The surface this binder covers lies on a MazF family transcriptional regulator from Polyporales, whose sequence here may be a single domain. It is a patch of beta strands bordered by loops, where valines, leucines and threonines sit among charged and other polar side chains.

The target sequence is: MSAPLALNHDENVYLTVTITSSSPFAVNPAALVVHPSLTHLGMVGQLRDVQLLSVPRESWPRLQGEVLSALNALDGVRRVDVQDPPRMRAKRGGDEL

The starting design, a 64-residue minibinder, is: SLEFLFFFFNPKTGKSLLVAAEGGSAEEIIAEMLEIKKEMEAEGYTMSEERMEQFKRAVREAAQ

Predicted complex (target, then binder):
Amino acid sequence: MSAPLALNHDENVYLTVTITSSSPFAVNPAALVVHPSLTHLGMVGQLRDVQLLSVPRESWPRLQGEVLSALNALDGVRRVDVQDPPRMRAKRGGDEL
Amino acid sequence: SLEFLFFFFNPKTGKSLLVAAEGGSAEEIIAEMLEIKKEMEAEGYTMSEERMEQFKRAVREAAQ
């Protein structure tokens, strides 16, 4: 399932998780939901090795440490990246960082 | 028109950015992606050539 094209950064923090192709997450990416606050949204741009997750933004300051720790501890997860909120858009609506 | 999500990574800051490119054809979307890449590289964001080719392939396949 492909990730949605419209993101709501006001309500959510988005994470991209890059997985190895040999990991169990390649066949079952929903297993990346290892914290109750996580929602799996699908693969990024039809890339099977990059999965998009979200966490409620109001909860993120409290939960970020444990969410990132849980994801980074998974075998087969190469990296977890937190997506910056609305600084950069397709077609350059961007403000500075 | 078509829209596709792409991302770039800044190894200096550890930050990533999702960007959508839009166009009426695969080649228009790819051209916009390449322009965005030039702007992102000026800010320290990177995308490997392998990943770039994966995105180009995905865009062309989706536009068929």

Nothing here rests on experiment: structures and binding outcomes alike are predictions. Each variant is compared with the parent, the best design so far, and swaps always refer to the binder. The starting design has no reliable placement on the target.

K15E/L18Q, both in the binder's second strand, is predicted to diminish binding. One swap reverses a charge and the other trades a hydrophobic side chain for an amide. Neither parent nor variant docks convincingly, so contacts cannot explain the loss, and the parent stays.

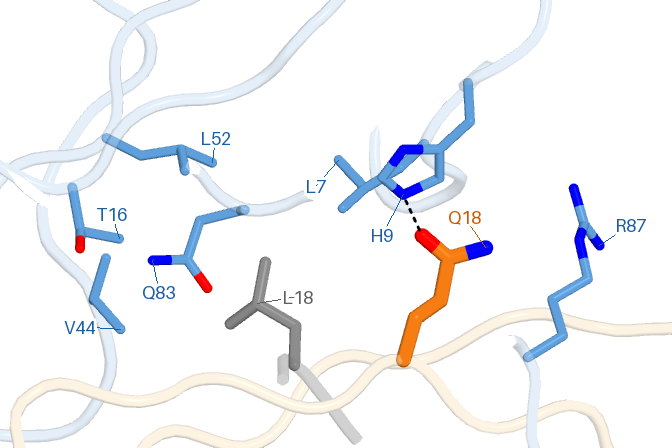
L18Q is shown with the old side chain in gray, the new one in orange, and target residues including L7, T16, V44, L52 and Q83 in blue. These views use one predicted model apiece and draw its polar contacts as dashes; the discussion ignores those that don't recur across predictions.

L17R/T46S is predicted to be harmless, with no real gain either. The arginine, on strand 2, only grazes the target loop from Q83 to R87, and the serine, in a binder loop, finds no lasting partner. Neither swap is kept.

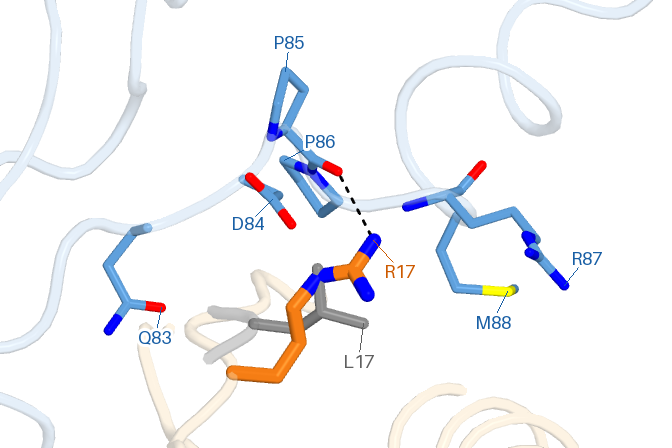
L17R is shown beside the target stretch from Q83 to M88.

S16I/M40W/Q54S underperforms in silico. It adds bulk to strand 2 and helix 1 while shortening a polar side chain on helix 2. With no dependable model of the complex, the loss cannot be traced to any one swap, and the starting design remains the parent.

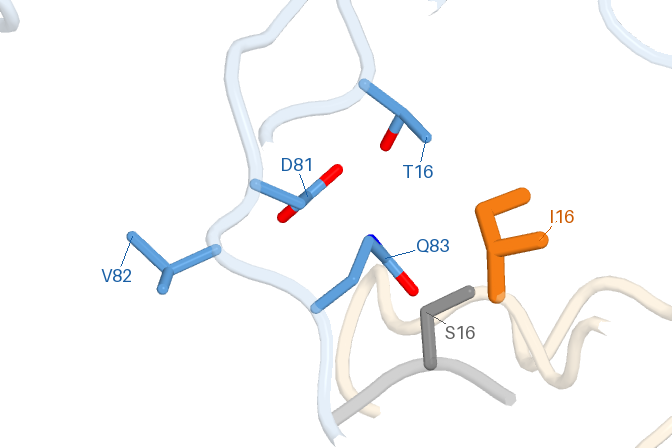
S16I appears with target T16, D81, V82 and Q83.

F9Y/R51T is expected to hurt. A ring on strand 1 acquires a hydroxyl, and helix 2 gives up a long, positive side chain. The binder still has no settled position from which to read a cause, and the variant is dropped.

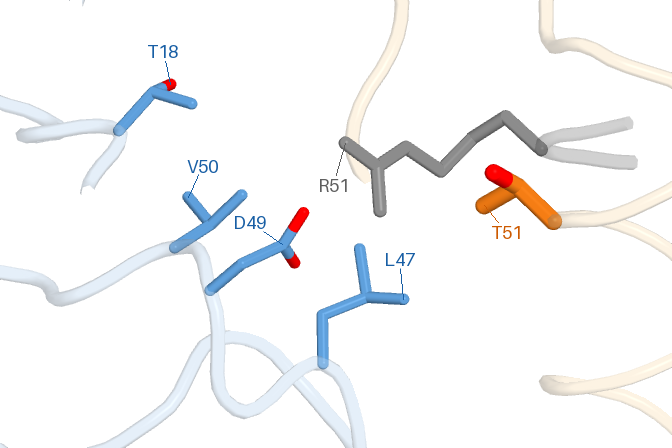
R51T is drawn near target T18, L47, D49 and V50.

E3S/S16G is predicted to boost binding greatly and becomes the parent. The binder now takes a definite position. On strand 1, S3 rests against target L5, while on strand 2 the backbone of G16 hydrogen bonds to the backbones of target V82 and D84, as strands do when they pair in a sheet. Glycine has no side chain, which plausibly lets the main chains approach where serine or isoleucine would be in the way. The two swaps arrive together, however, so the credit cannot be divided.

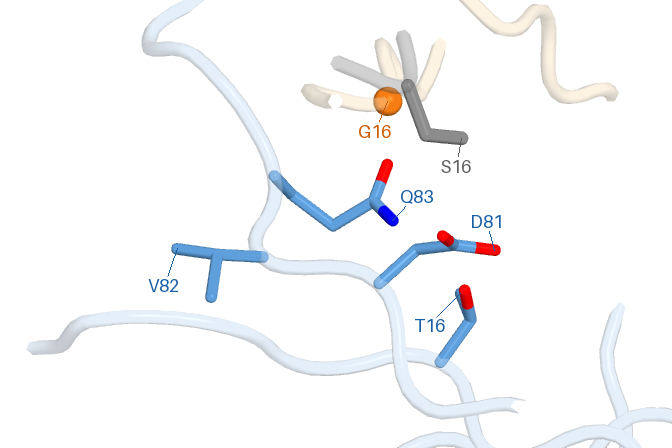
S16G is shown against target T16, D81, V82 and Q83.

F7L/E39Y is predicted to bind better, and both swaps are carried forward. On strand 1, F7 lies against target V44, L47 and V50, whereas the smaller leucine meets target T16. On helix 1, E39 gives up a salt bridge with target R89 for a tyrosine that just brushes target A90. Elsewhere, binder L18 gains target L52, binder L5 moves from target V44 to target L5, and binder Y45 loses its hydrogen bond to target R87. A better fit among the hydrophobic side chains may outweigh the lost polar contacts.

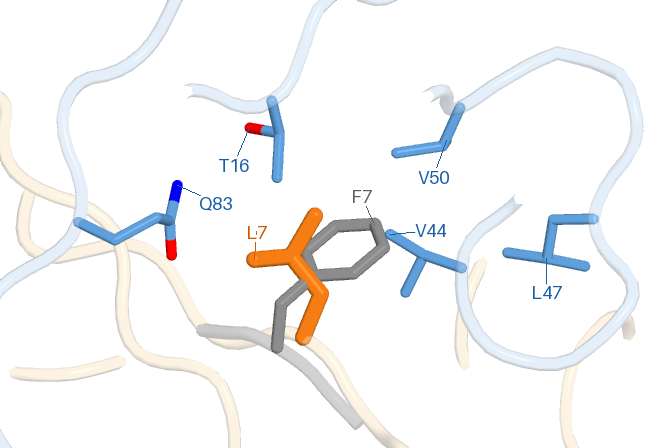
F7L appears among target T16, V44, L47, V50 and Q83.

L5A/Y39N/R51M/F55R is predicted to be very harmful and is discarded. In the parent, helix 2 presses R51 and F55 onto target L47, with R51 also forming a salt bridge to target D49 and F55 covering target V44. The variant docks differently: M51 and N39 hold no stable contact, R55 only skims target D81 and Q83, and A5 meets target V44 instead of target L5. Removing the salt bridge while putting a charge over a hydrophobic patch probably unseats the helix.

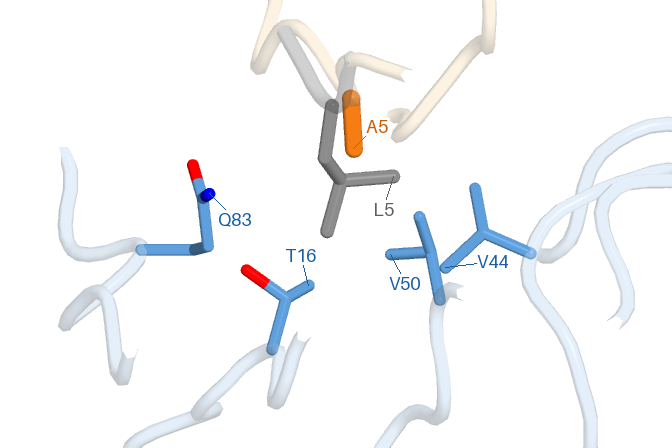
L5A is shown with target T16, V44, V50 and Q83, the old binder superimposed on the new pose.

L17K/E22T/F55Y outperforms the parent in silico and replaces it. Like the leucine, K17 makes a backbone hydrogen bond to target Q83 and lies against target D84. It adds a hydrogen bond to the backbone of target P85 and a salt bridge with target E96, at the price of approaching the positive target R87. Lysine may suit this spot because its hydrocarbon stem packs while its tip reaches polar partners. Y55 keeps target L47 but leaves V44, and T22 on strand 2 has no regular partner. Binder L5 gains target A3 and L97, and binder L18 pairs its backbone with target L97 while leaving target L7.

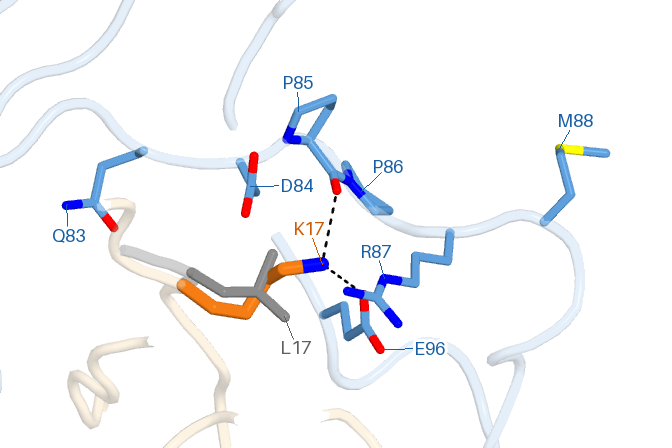
L17K is drawn with target Q83 through M88 and E96.

With G23E/E32Q, the design is predicted to bind far worse, so the parent stands. G23, on strand 2, has no consistent target contact, and E32, on helix 1, sits near the like-charged target D95. Neutralizing E32 might seem to relieve a repulsion, yet the variant loses its defined placement altogether. The contacts do not account for this.

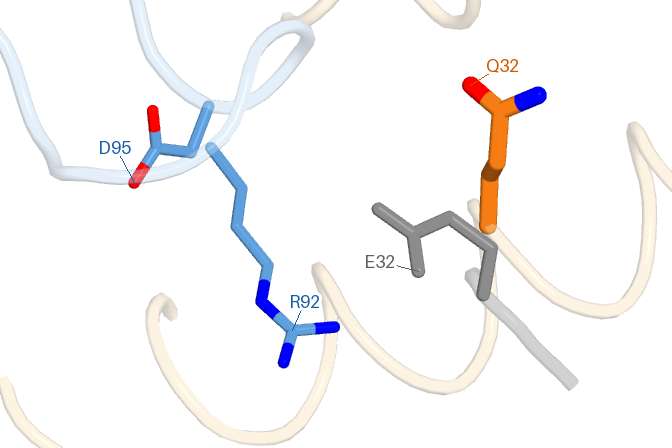
E32Q appears near target R92 and D95.

T13H/K17M is expected to hurt badly and is not kept. Methionine retains the backbone hydrogen bond to target Q83 and leans on target P86, but it cannot reproduce lysine's bonds to target P85 and E96. In the binder loop, H13 loses the threonine's faint touch on target D84. Binder L5 also lets go of target A3, L5 and L97, although binder L18 regains target L7. Losing the lysine's charged tip is a reasonable suspect, but the histidine may contribute.

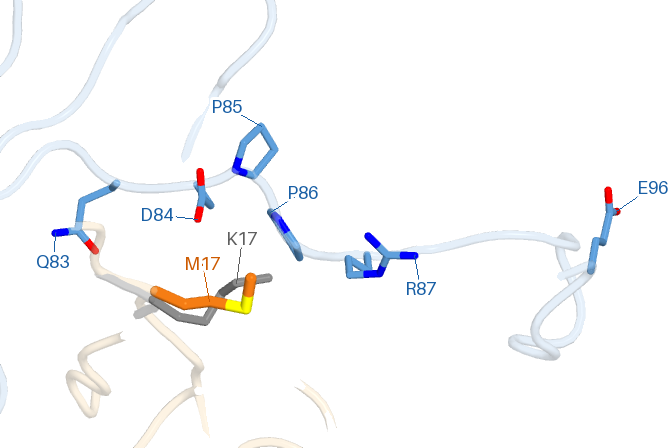
K17M is shown beside target Q83 through R87 and E96.

K12D/G16S/K17M/V59I is predicted to diminish binding sharply, leaving the parent in place. Serine at 16 hydrogen bonds to target D81 and Q83, but glycine's backbone pairing with target V82 and D84 is gone, and M17 scarcely reaches target Q83. The binder shifts: its F9 leaves target D81, its G14 bonds to target R79 and its L18 meets target T16. Positions 12, in a loop, and 59, on helix 2, make no lasting contact before or after. The result fits the idea that even a small side chain at 16 disturbs strand pairing.

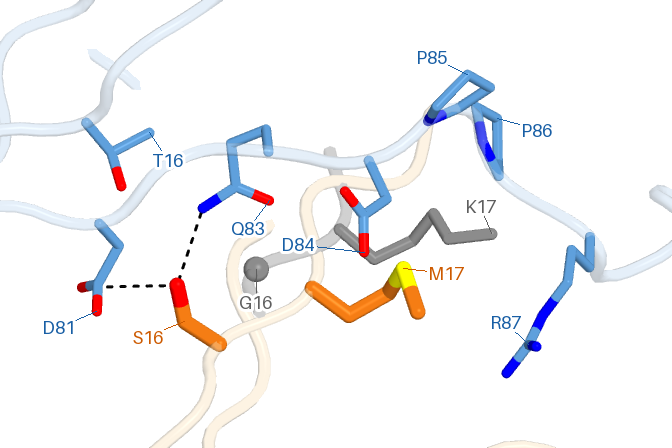
K17M and G16S appear with target T16, D81 and Q83 through R87.

F4V/G24E/E32Q underperforms by a wide margin in silico and is set aside. On strand 1, F4 rests on target Q46, whereas valine only grazes target L5. Neither Q32 nor the loop residue E24 engages the target. Binder L5, F9 and K15 lose their packing on target A3, D81 and V82 respectively, while binder L7, G16 and L18 gain contacts with target V50, Q83 and T16. E32Q has now appeared in two large losses, perhaps because the glutamate matters within the binder's own fold.

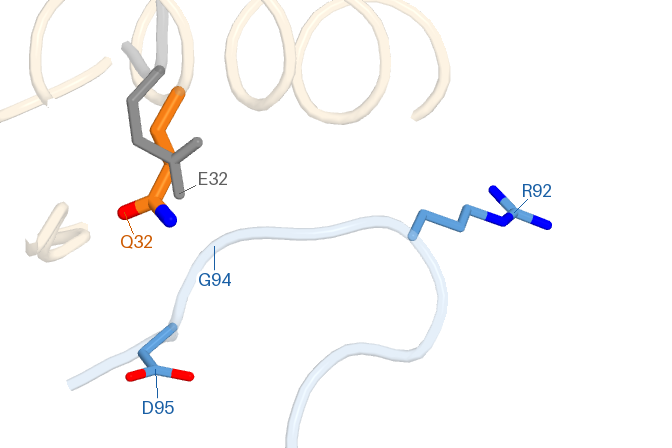
E32Q is drawn with target R92, G94 and D95.

L5Y/K15R/E32M/E35D is predicted to be harmful, and the parent is retained. The tyrosine trades the leucine's packing on target A3, L5 and L97 for target P4 and L7, and hydrogen bonds to the backbones of target L5 and G45. R15 keeps its hold on target V82 and D84 and adds a salt bridge to the latter, while binder L18 gains target L7 and T16. Against this, binder K17 loses its bonds to target P85 and E96, binder S3 leaves target L5, and positions 32 and 35 on helix 1 no longer approach target D95 and R92. New contacts have to be weighed against those that disappear.

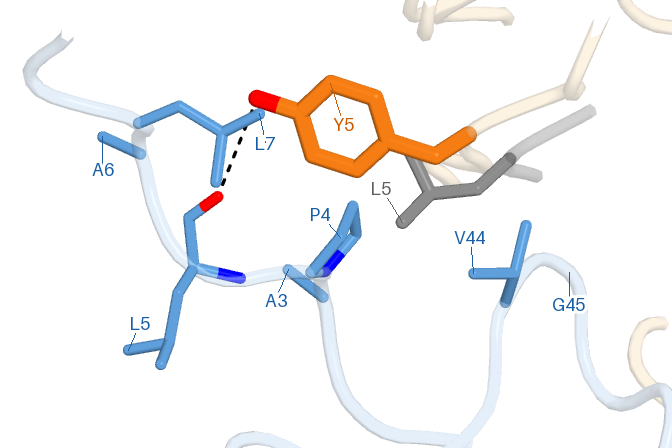
L5Y is shown with target A3 through L7, V44 and G45.

L18V/E35V/Y39F is predicted to bind much worse and is dropped. In the parent, L18 nestles against target V44, L52 and Q83 and pairs its backbone with target L97. E35 only brushes target R92, as Y39 does target A90 and E96. The variant cannot be placed reliably. A shorter, beta-branched valine may fail to fill the leucine's space, though the two helix 1 swaps could share the blame.

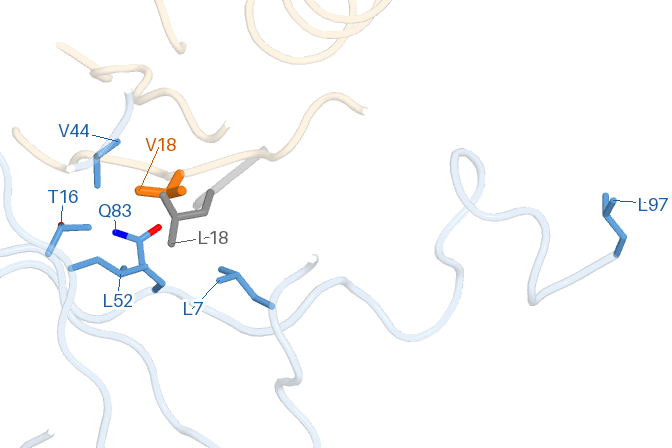
L18V appears among target L7, T16, V44, L52, Q83 and L97.

F6K/E43K is expected to hurt severely and is rejected. E43, on helix 1, forms a salt bridge with target R87, so lysine would turn attraction into repulsion. F6, on strand 1, has no regular target contact and may face the binder's core, where a charge would be costly. Either effect could explain why the variant has no trustworthy docked position.

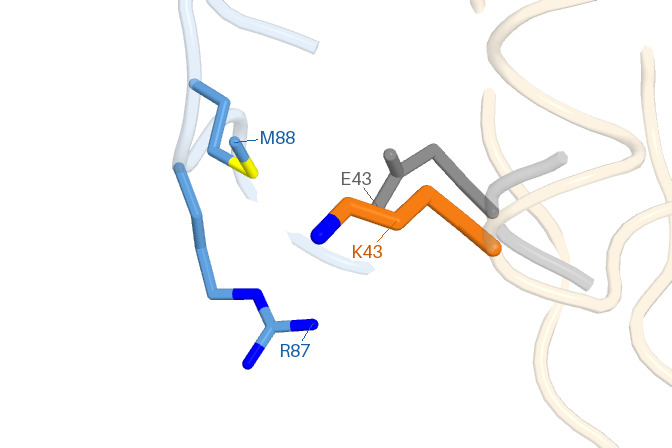
E43K is drawn beside target R87 and M88.

F4V/G23E/G24E/V59I is predicted to be helpful and becomes the parent. V4 gives up the phenylalanine's packing on target Q46 for a light touch on target G45, and E23, E24 and I59 hold no stable contact. Binder L7 gains target L47 and V50, binder L18 gains target L7, and binder L5 releases target A3, L5 and L97. The benefit therefore seems indirect, perhaps a better seating of the strands on the hydrophobic patch. Each of these swaps has appeared in a variant that fares far worse, which strengthens the suspicion against earlier companions such as E32Q, G16S and K17M.

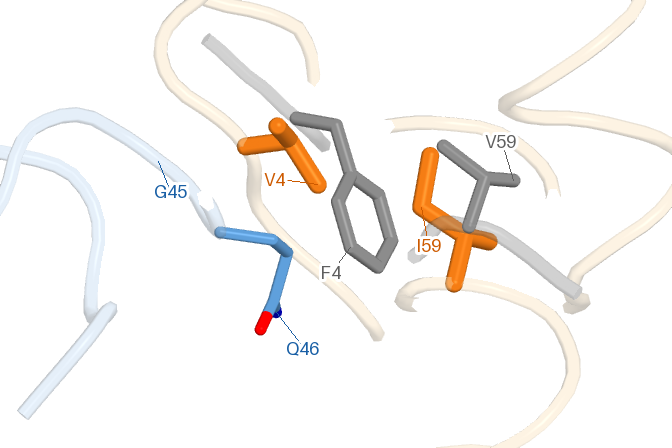
F4V and V59I are shown with target G45 and Q46.

This variant is the best overall and is predicted to bind far better than the start, with a confidently modelled interface. It carries E3S/F4V/F7L/S16G/L17K/E22T/G23E/G24E/E39Y/F55Y/V59I.

Its sequence is: SLSVLFLFFNPKTGKGKLVAATEESAEEIIAEMLEIKKYMEAEGYTMSEERMEQYKRAIREAAQ

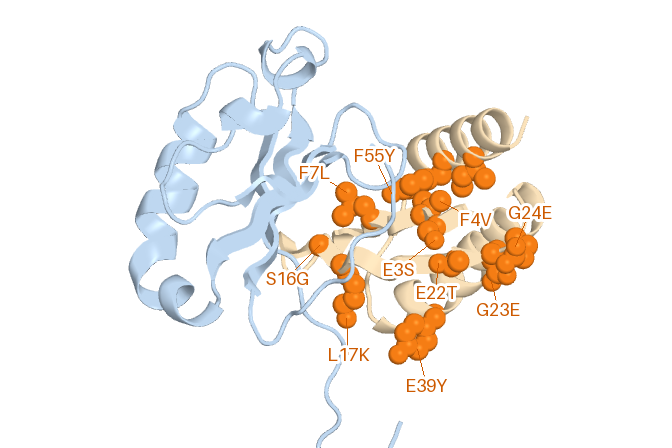
The whole final complex is shown with the target in pale blue, the binder in pale orange, and side chains that differ from the start as orange spheres.

For this target, the predictions favor a binder strand laid along target V82 to D84. Glycine at binder position 16 supplies the backbone pairing, flanked by K15, which lies on target V82 and D84, and K17, which bonds through its backbone to target Q83. Lysine is the preferred residue at 17, although its salt bridge to target E96 is not among the final model's main contacts. Hydrophobic side chains support the strand: leucine at 7 against target L47 and V50, leucine at 18 against target L7, T16 and Q83, and phenylalanine at 9 across target R79 and D81.

Around this center, the models favor covering target L47 with R51, Q54 and an aromatic ring at 55, with the small A58 against target Q46. They also favor complementary polar partners, namely binder R51 for target D49, binder E43 for target R87 and binder Y45 for target D84. They disfavor a side chain at 16, methionine at 17, a shorter or polar residue at 18, a positive charge at 6, 43 or 55, and the loss of R51 or E32, the last for reasons the contacts leave open. Because every variant combines several swaps, each of these preferences remains an inference.